Biochemist: The target is the DUF1801 domain-containing protein from Candidatus Lokiarchaeota archaeon, and the binder is a 93-residue miniprotein.
Target sequence: MEKKYSRETQIKIEKFLNFLESWEDLFSISINYYVGGWAIFLREKNMFPRSIVVFSPYDSDYCSIKSFEISFDKNTKEIFTELYNKENIKGLNALFIELKEVIYGKDIINTIKRKQ
Starting binder: GEKFPKKMQKKVAMILLFNQVILLETFEKVDNAIAEGDEDDENIIEIMKLIPQLEAALDEALSQPPENITKAQFAKAGSILGRIVRNILKFKQ

Backbone model:
């Protein structure tokens, strides 16, 4: 299987995973590689039943953050309800700032303000 | 009770302080719902019951220095907040 991304992208992913090590007590962290890019999943252990997903096309300067509330139907597995979606975050510094804000609860604040 | 590693103690405290901000926003949401005549909505009623529970959980956890905050205290506050959020998501949707 051929790698579809540069050494610069590999370094970016490694820096991101190193940043996320400081959060592993609160989130289960995994990375998935797809044809069109990569995604890192942070699954809440202790605060809310939510998942935060960071994804990017390979060799892109841009990332997106989404978060979902996780619930269960008694006859189905997990249900994901979107809490947050921010696209076109350029660069690792902006990404880490935004991700920390979402971890702290920015997605919840925005959800409360948007729901009628 | 089990405590957080030193590297997490400040982060946990900051999340709980942010939960107080979320609680204030929730109060405003409930006030607006009551003003619009939705005081009998089952989700609003449930949120109103949960607000004092979250207040008590946050007071318990945040009355301590960060090194003494337990994983159980953090999880309790998070669980209550999650229930509030679920009711907000269901309200009029």
């Amino acid at each position: 299987m051929e790698k579809k991304y540069s050494r610069e992208t590999q370094i970016k992913i490694e820096k991101f995973l190193n940043f996320l090590e400081s959060w592993e007590d609160l989130f289960s962290i995994s990375i998935n590689y797809y044809v069109g890019g990569w995604a890192i999943f942070l699954r809440e252990k202790n605060m809310f039943p939510r998942s935060i997903v960071v994804f990017s096309p390979y060799d892109s300067d841009y990332c997106s953050i989404k978060s979902f509330e996780i619930s269960f139907d008694k006859n189905t597995k997990e249900i994901f309800t979107e809490l947050y979606n921010k696209e076109n975050i350029k660069g690792l510094n902006a990404l880490f700032i935004e991700l920390k804000e979402v971890i702290y609860g920015k997605d919840i604040i925005n959800t409360i303000k948007r729901k009628q | 009770g089990e405590k957080f590693p030193k590297k997490m103690q400040k982060k946990v405290a900051m999340i709980l302080l942010f939960n107080q901000v979320i609680l204030l926003e929730t109060f405003e949401k409930v006030d607006n719902a009551i003003a619009e005549g939705d005081e009998d909505d089952e989700n609003i009623i449930e949120i109103m019951k949960l607000i004092p529970q979250l207040e008590a959980a946050l007071d318990e956890a945040l009355s301590q220095p960060p090194e003494n905050i337990t994983k159980a205290q953090f999880a309790k506050a998070g669980s209550i907040l999650g229930r509030i959020v679920r009711n907000i998501l269901k309200f009029k949707q």
Every structure and every binding outcome we discuss is a model's prediction; none of it has been measured in an assay. The first variant is a single change, G82->S in helix 3 of the binder. What does G82 touch?

Structural biologist: Very little: it just grazes target F48. With serine there, predicted binding is improved, so S82 is carried forward in the new parent. S82 now rests against target F48 and P49. A likely reason is that glycine has no side chain to offer, while serine adds a small one that fills some space beside those two residues.

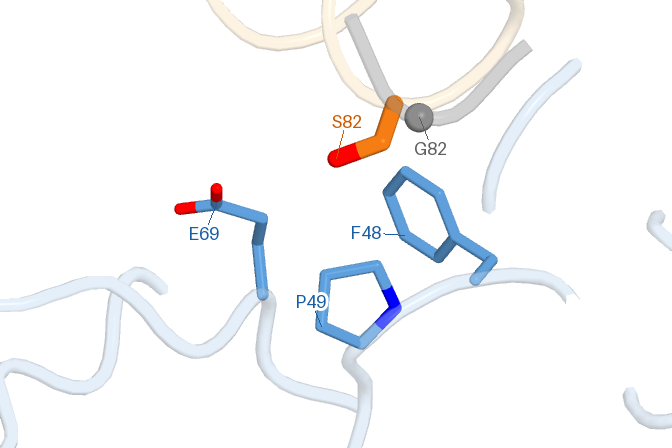
G82->S in close-up, with the old side chain in gray, the new one in orange and target residues F48, P49 and E69 in blue. Dashes in these pictures mark polar contacts in a single prediction; some don't hold up in repeat predictions, and the text doesn't count them.

Biochemist: Next, L89->W, also in helix 3. In the parent, L89 packs against target E69, T81, L83 and T111.

Structural biologist: Predicted binding is reduced, and the parent keeps its leucine. W89 still touches target T81, L83 and T111 but loses E69, and two neighbors on the binder, K29 and I88, each give up a target contact. Tryptophan is probably too bulky for a place that leucine fills well.

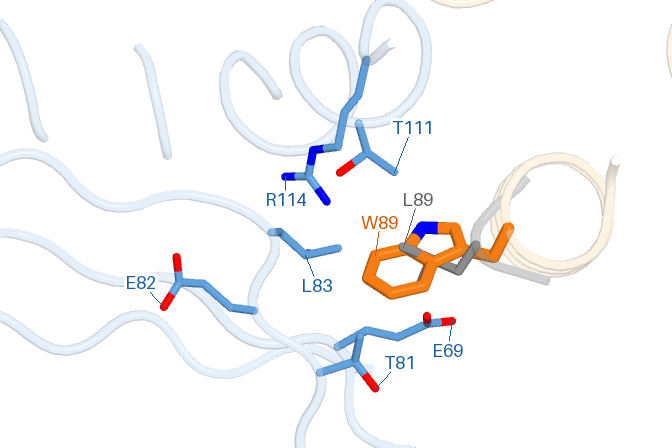
L89->W in close-up, with target residues E69, T81, E82, L83, T111 and R114.

Biochemist: Now a variant with four changes: K11->F and T26->V in helix 1, F74->I and R86->V in helix 3. K11 hydrogen-bonds to target S22, both side chain and backbone, and lies against W23. T26 only brushes target I112. F74 covers target L26, N46 and M47, and R86 forms a salt bridge with target E69.

Structural biologist: Predicted binding is strongly reduced, so none of the four is kept. F11 holds on to target W23 but has no hydrogen bond to S22. I74 reaches only M47, and V86 hardly meets E69. Losing polar and charged partners plausibly hurts, but with four changes made together the blame can't be divided.

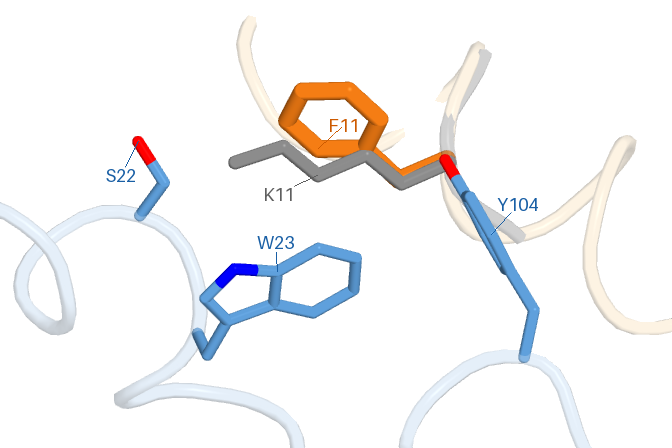
K11->F in close-up, with target residues S22, W23 and Y104.

Biochemist: Another four: K7->I in helix 1, L81->D and S82->I in helix 3, and F91->Q in the C-terminal loop. K7 has a salt bridge with target D25, L81 packs on I108, S82 sits on F48 and P49, and F91 barely reaches Q116.

Structural biologist: Predicted binding is strongly reduced, and the parent stands. The model no longer places this binder reliably on the target, so there are no new contacts to interpret. Burying a charged aspartate where leucine met greasy target residues is a plausible contributor, though the other three changes could matter too.

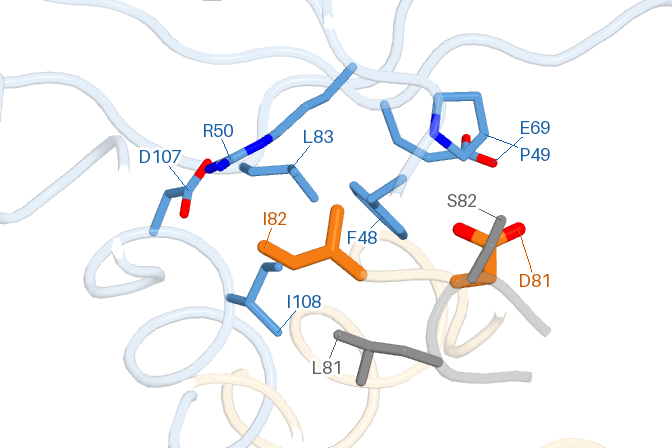
S82->I and L81->D, with the variant laid onto the parent's pose, near target residues F48, P49, R50, E69, L83, D107 and I108.

Biochemist: Then G78->R, a single change in helix 3. G78 makes only faint contact with target M47 and F48.

Structural biologist: Predicted binding is improved, and R78 joins S82 in the parent. The arginine forms a salt bridge with target E44 and lies along F48. It also sits near target R50, a like charge that should cost something. The gain probably comes from pairing with E44, which glycine can't do.

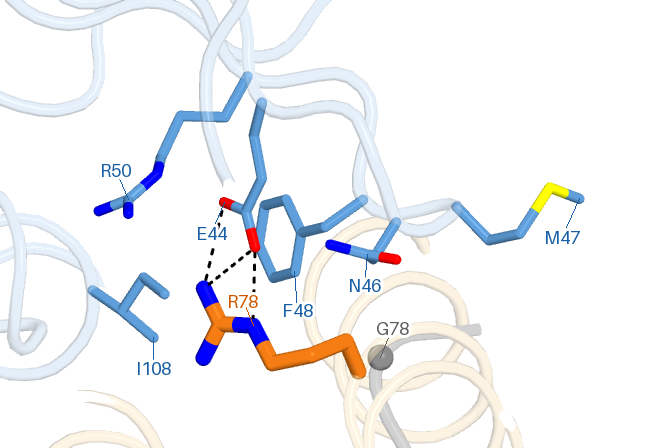
G78->R in close-up, with target residues E44, N46, M47, F48, R50 and I108.

Biochemist: The next variant combines F4->W and P5->G in the N-terminal loop, K29->N in helix 1 and R78->E in helix 3. F4 packs on target L26 and P5 grazes D25. K29 hydrogen-bonds to the backbone of I112 and packs on it, and R78 has the contacts you just described.

Structural biologist: Predicted binding is strongly reduced, and all four are dropped. Again the model finds no reliable placement, so no contacts can be compared. Glutamate at 78 would put a negative charge where the parent's arginine pairs with target E44, which may well contribute, but the variant doesn't isolate it.

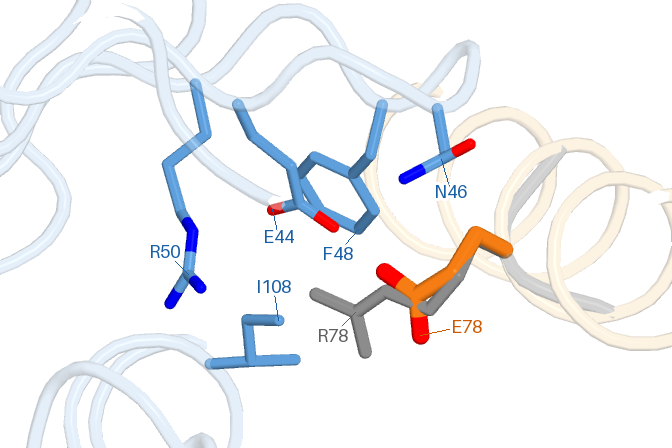
R78->E, with the variant laid onto the parent's pose, near target residues E44, N46, F48, R50 and I108.

Biochemist: F18->M in helix 1, on its own. F18 packs against target Y104, G105 and I109.

Structural biologist: Here predicted binding is strongly reduced, and F18 stays. M18 keeps its contact with target Y104 but loses G105 and I109. Since this is a single change, the drop belongs to it. Methionine has no aromatic ring, and probably covers this patch less well.

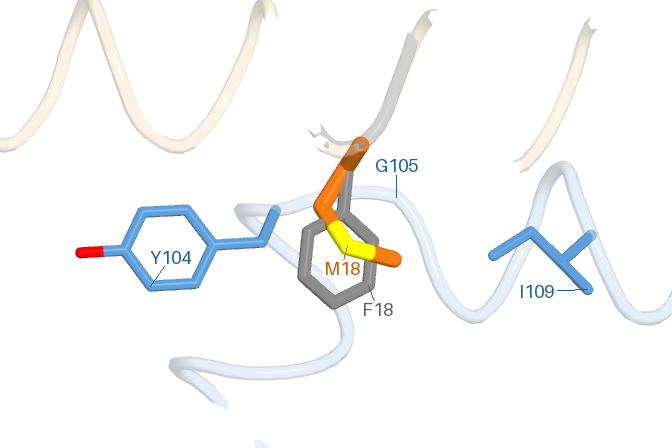
F18->M in close-up, with target residues Y104, G105 and I109.

Biochemist: Four changes again: E25->W in helix 1, I88->W in helix 3, and K92->W and Q93->E at the C-terminus. E25 has a salt bridge with target K113, and I88 packs on I112. K92 and Q93 have no lasting target contact.

Structural biologist: Predicted binding is strongly reduced, and the parent is unchanged. W25 lies on target I109 and K113, and W92 picks up I112 and K115, but W88 has no stable contact and E93 gains none. K29 also loses its hydrogen bond to the backbone of I112. Three added tryptophans may crowd this end of the interface; which one matters most is unclear.

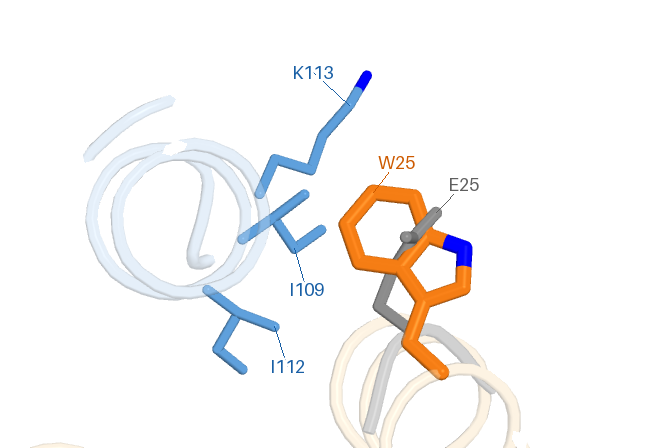
E25->W in close-up, with target residues I109, I112 and K113.

Biochemist: N32->K, near the end of helix 1. N32 has no steady contact with the target.

Structural biologist: Predicted binding is unchanged, and the parent keeps N32. K32 doesn't settle against the target either, which probably explains why the swap makes no difference.

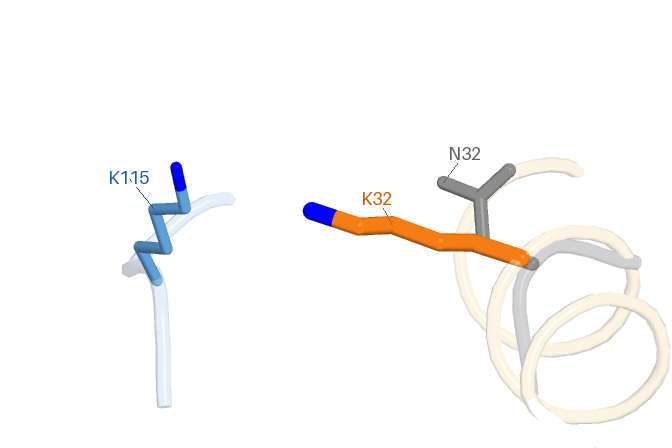
N32->K in close-up, with target residue K115.

Biochemist: M14->K, L24->K and E25->Y in helix 1, with S79->L in helix 3. M14 packs on target Y104, L24 touches nothing steadily, E25 pairs with K113, and S79 rests on M47.

Structural biologist: Predicted binding is improved, and all four changes enter the parent. K14 still packs on target Y104, and K24 remains without a steady contact. Y25 gives up the salt bridge but lies across I109 and K113, while L79 only skims M47. The tyrosine's broader aromatic surface may help, but the variant can't show which change earns the gain.

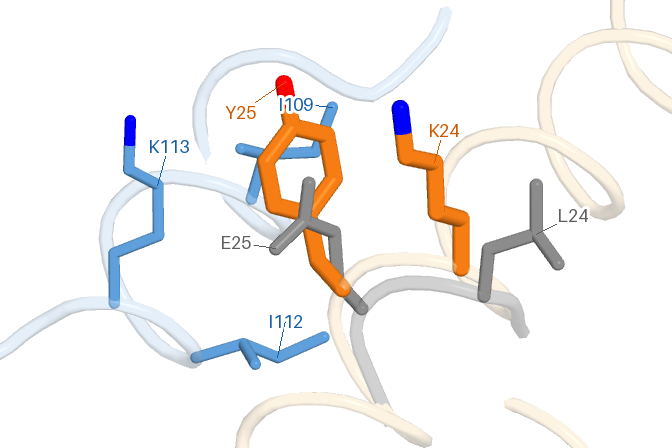
E25->Y and L24->K in close-up, with target residues I109, I112 and K113.

Biochemist: L81->W, a single change in helix 3. In this parent, L81 packs on target F48.

Structural biologist: Predicted binding is strongly reduced, so leucine remains. W81 leaves target F48 and leans on I108 and I112 instead, and I88 loses T111. The residue is still hydrophobic, so size is the likelier problem: tryptophan seems too large for leucine's place.

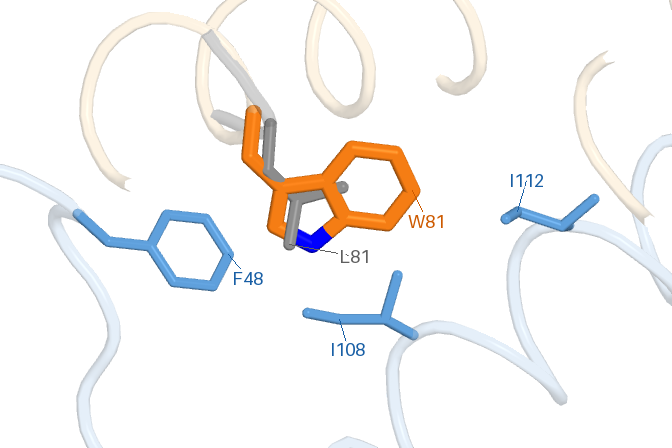
L81->W in close-up, with target residues F48, I108 and I112.

Biochemist: Four changes in helix 3: F74->I, V85->I, R86->I and I88->M. F74 packs on target L26, V85 on F48 and I108, and I88 on T111 and I112. R86 has its salt bridge with E69.

Structural biologist: Predicted binding is strongly reduced, and the parent holds. I85 actually touches more of the target, adding E69 and I112. But I74 moves to N46, M88 shifts to K115, and I86 barely meets E69. An uncharged isoleucine can't replace the salt bridge, which is one plausible cause among four changes.

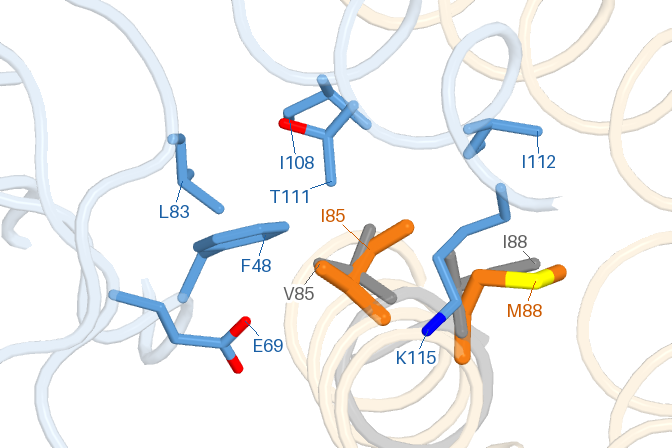
V85->I and I88->M in close-up, with target residues F48, E69, L83, I108, T111, I112 and K115.

Biochemist: F91->L in the C-terminal loop. F91 packs on target Q116.

Structural biologist: Predicted binding is unchanged, and F91 stays in the parent. L91 scarcely touches Q116, while R86 gains a hydrogen bond to the backbone of target I70 and a contact with S71. The contact at Q116 probably contributes little, or the gains at R86 make up for it.

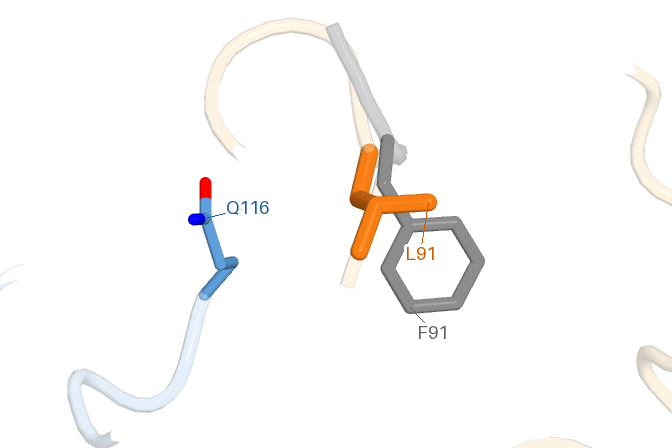
F91->L in close-up, with target residue Q116.

Biochemist: K29->R in helix 1. K29 now hydrogen-bonds to the backbone of target I112 and R114, and packs on I112.

Structural biologist: Predicted binding is unchanged, and the parent keeps lysine. R29 retains both hydrogen bonds but not the packing on I112, and F18 loses G105 and I109. Arginine carries the same positive charge and can still hydrogen-bond, which likely makes it an adequate substitute.

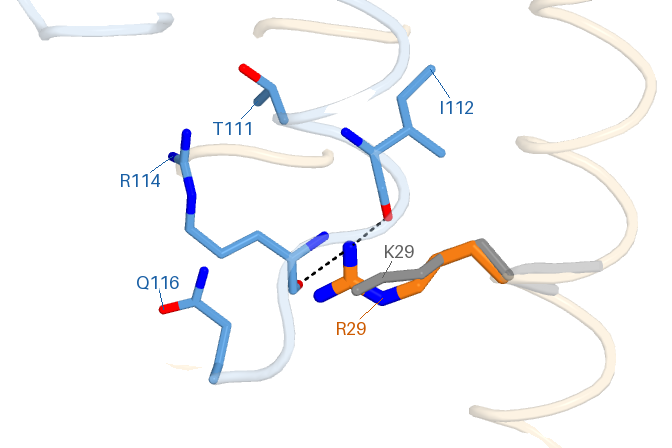
K29->R in close-up, with target residues T111, I112, R114 and Q116.

Biochemist: K7->Q, K11->G and K29->I in helix 1, plus F74->L in helix 3. K7 pairs with target D25, K11 hydrogen-bonds to S22 and packs on W23, K29 is as before, and F74 packs on L26.

Structural biologist: Predicted binding is unchanged, and none of these is carried forward. Q7 only grazes target S22, and G11 barely touches W23 and Y104. I29 keeps I112 without the hydrogen bonds, and L74 moves to N46. M8 gains S22 and W23, and V21 gains I109, so new packing may offset the lost polar contacts.

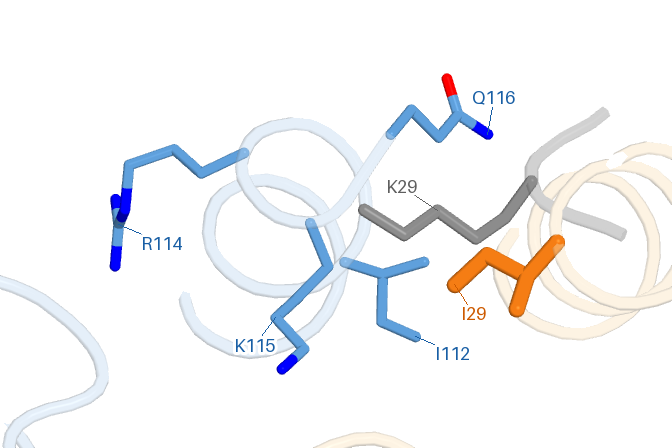
K29->I in close-up, with target residues I112, R114, K115 and Q116.

Biochemist: K29->W, by itself, from the same lysine contacts.

Structural biologist: Predicted binding is unchanged, and lysine stays. W29 packs on target I112 and Q116 and hydrogen-bonds to the backbone of K115. I88 and L89 both lose T111. This position seems to tolerate an aromatic side chain as well as a charged one, perhaps because either can cover I112.

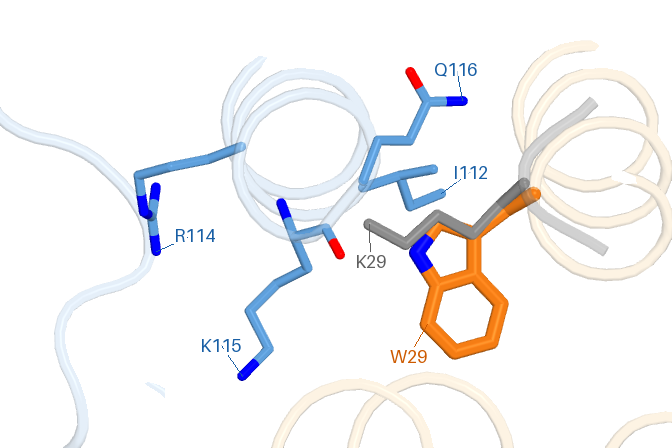
K29->W in close-up, with target residues I112, R114, K115 and Q116.

Biochemist: K7->I and I15->L in helix 1, with R78->D and V85->L in helix 3. K7 pairs with target D25, I15 packs on Y104, R78 pairs with E44 and lies on F48, and V85 packs on F48 and I108.

Structural biologist: Predicted binding is strongly reduced, and the parent is kept. L15 and L85 preserve their predecessors' contacts, and I7 moves to target S22. D78 still touches F48 and hydrogen-bonds to its backbone, but sits near E44. That repulsion between like charges is a plausible cause, though K7->I also removes a salt bridge.

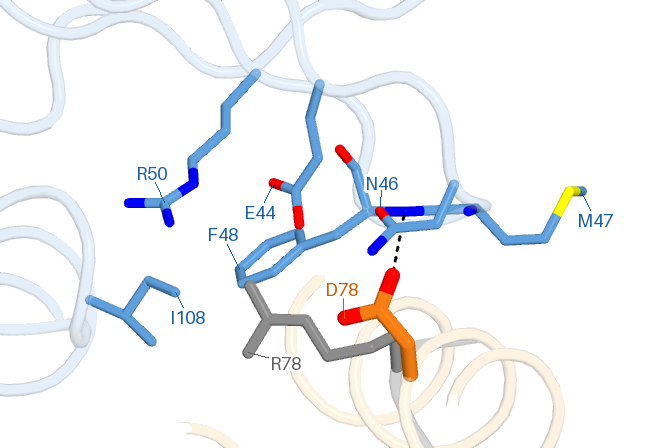
R78->D in close-up, with target residues E44, N46, M47, F48, R50 and I108.

Biochemist: F4->Y in the N-terminal loop. F4 only brushes target L26 here.

Structural biologist: Predicted binding is unchanged, and F4 remains. Y4 packs more fully on L26. Both residues are aromatic and similar in size, so a small difference is unsurprising.

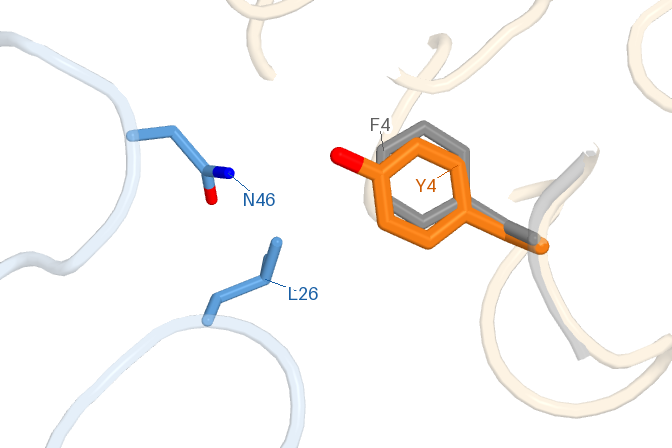
F4->Y in close-up, with target residues L26 and N46.

Biochemist: Which design is the overall best, then?

Structural biologist: The parent that carries G82->S, G78->R, M14->K, L24->K, E25->Y and S79->L. Its predicted binding is strongly improved over the starting binder.
Final binder: GEKFPKKMQKKVAKILLFNQVILKYTFEKVDNAIAEGDEDDENIIEIMKLIPQLEAALDEALSQPPENITKAQFAKARLILSRIVRNILKFKQ

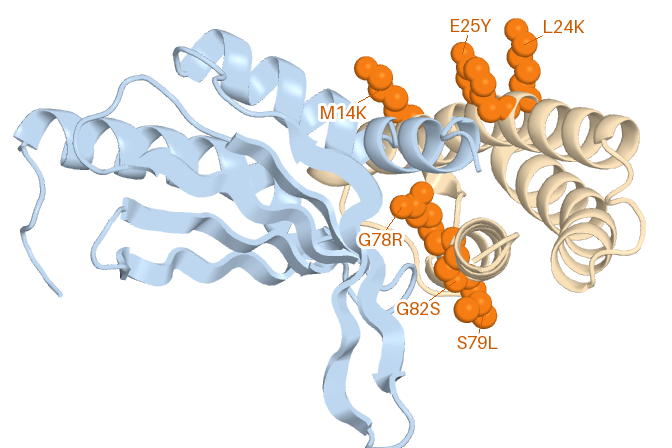
The whole final complex, with the target in pale blue, the binder in pale orange and the side chains that differ from the start as orange spheres.

Biochemist: What does this target want from a binder?

Structural biologist: The predictions favor two binder helices with well-fitted hydrophobic side chains and a few matched charges. In helix 1, keep phenylalanine at 18 against target Y104, G105 and I109; methionine there is costly. In helix 3, keep leucine at 81 and 89, facing F48 and the E69, T81, L83 and T111 patch. Tryptophan is predicted to hurt at both, far more at 81.

Position 78 favors a positive side chain opposite target E44. The acidic replacements appear only in failing combinations, so avoiding them is sensible but not proven. Likewise, keep R86 opposite E69: both losses of that charge come with other harmful or untested changes. A small serine at 82 helps beside F48. Tyrosine at 25 suits I109 and K113, though its own share of the gain is unknown.

Biochemist: And where is there freedom?

Structural biologist: Position 29 accepts lysine, arginine or tryptophan, and position 4 accepts phenylalanine or tyrosine. F91->L and N32->K are also neutral. K7 and K11 make attractive polar contacts with D25 and S22, yet one combination without them holds up, so they look useful rather than essential. Above all, the predictions advise against oversized side chains in leucine's places and against negative charge near E44.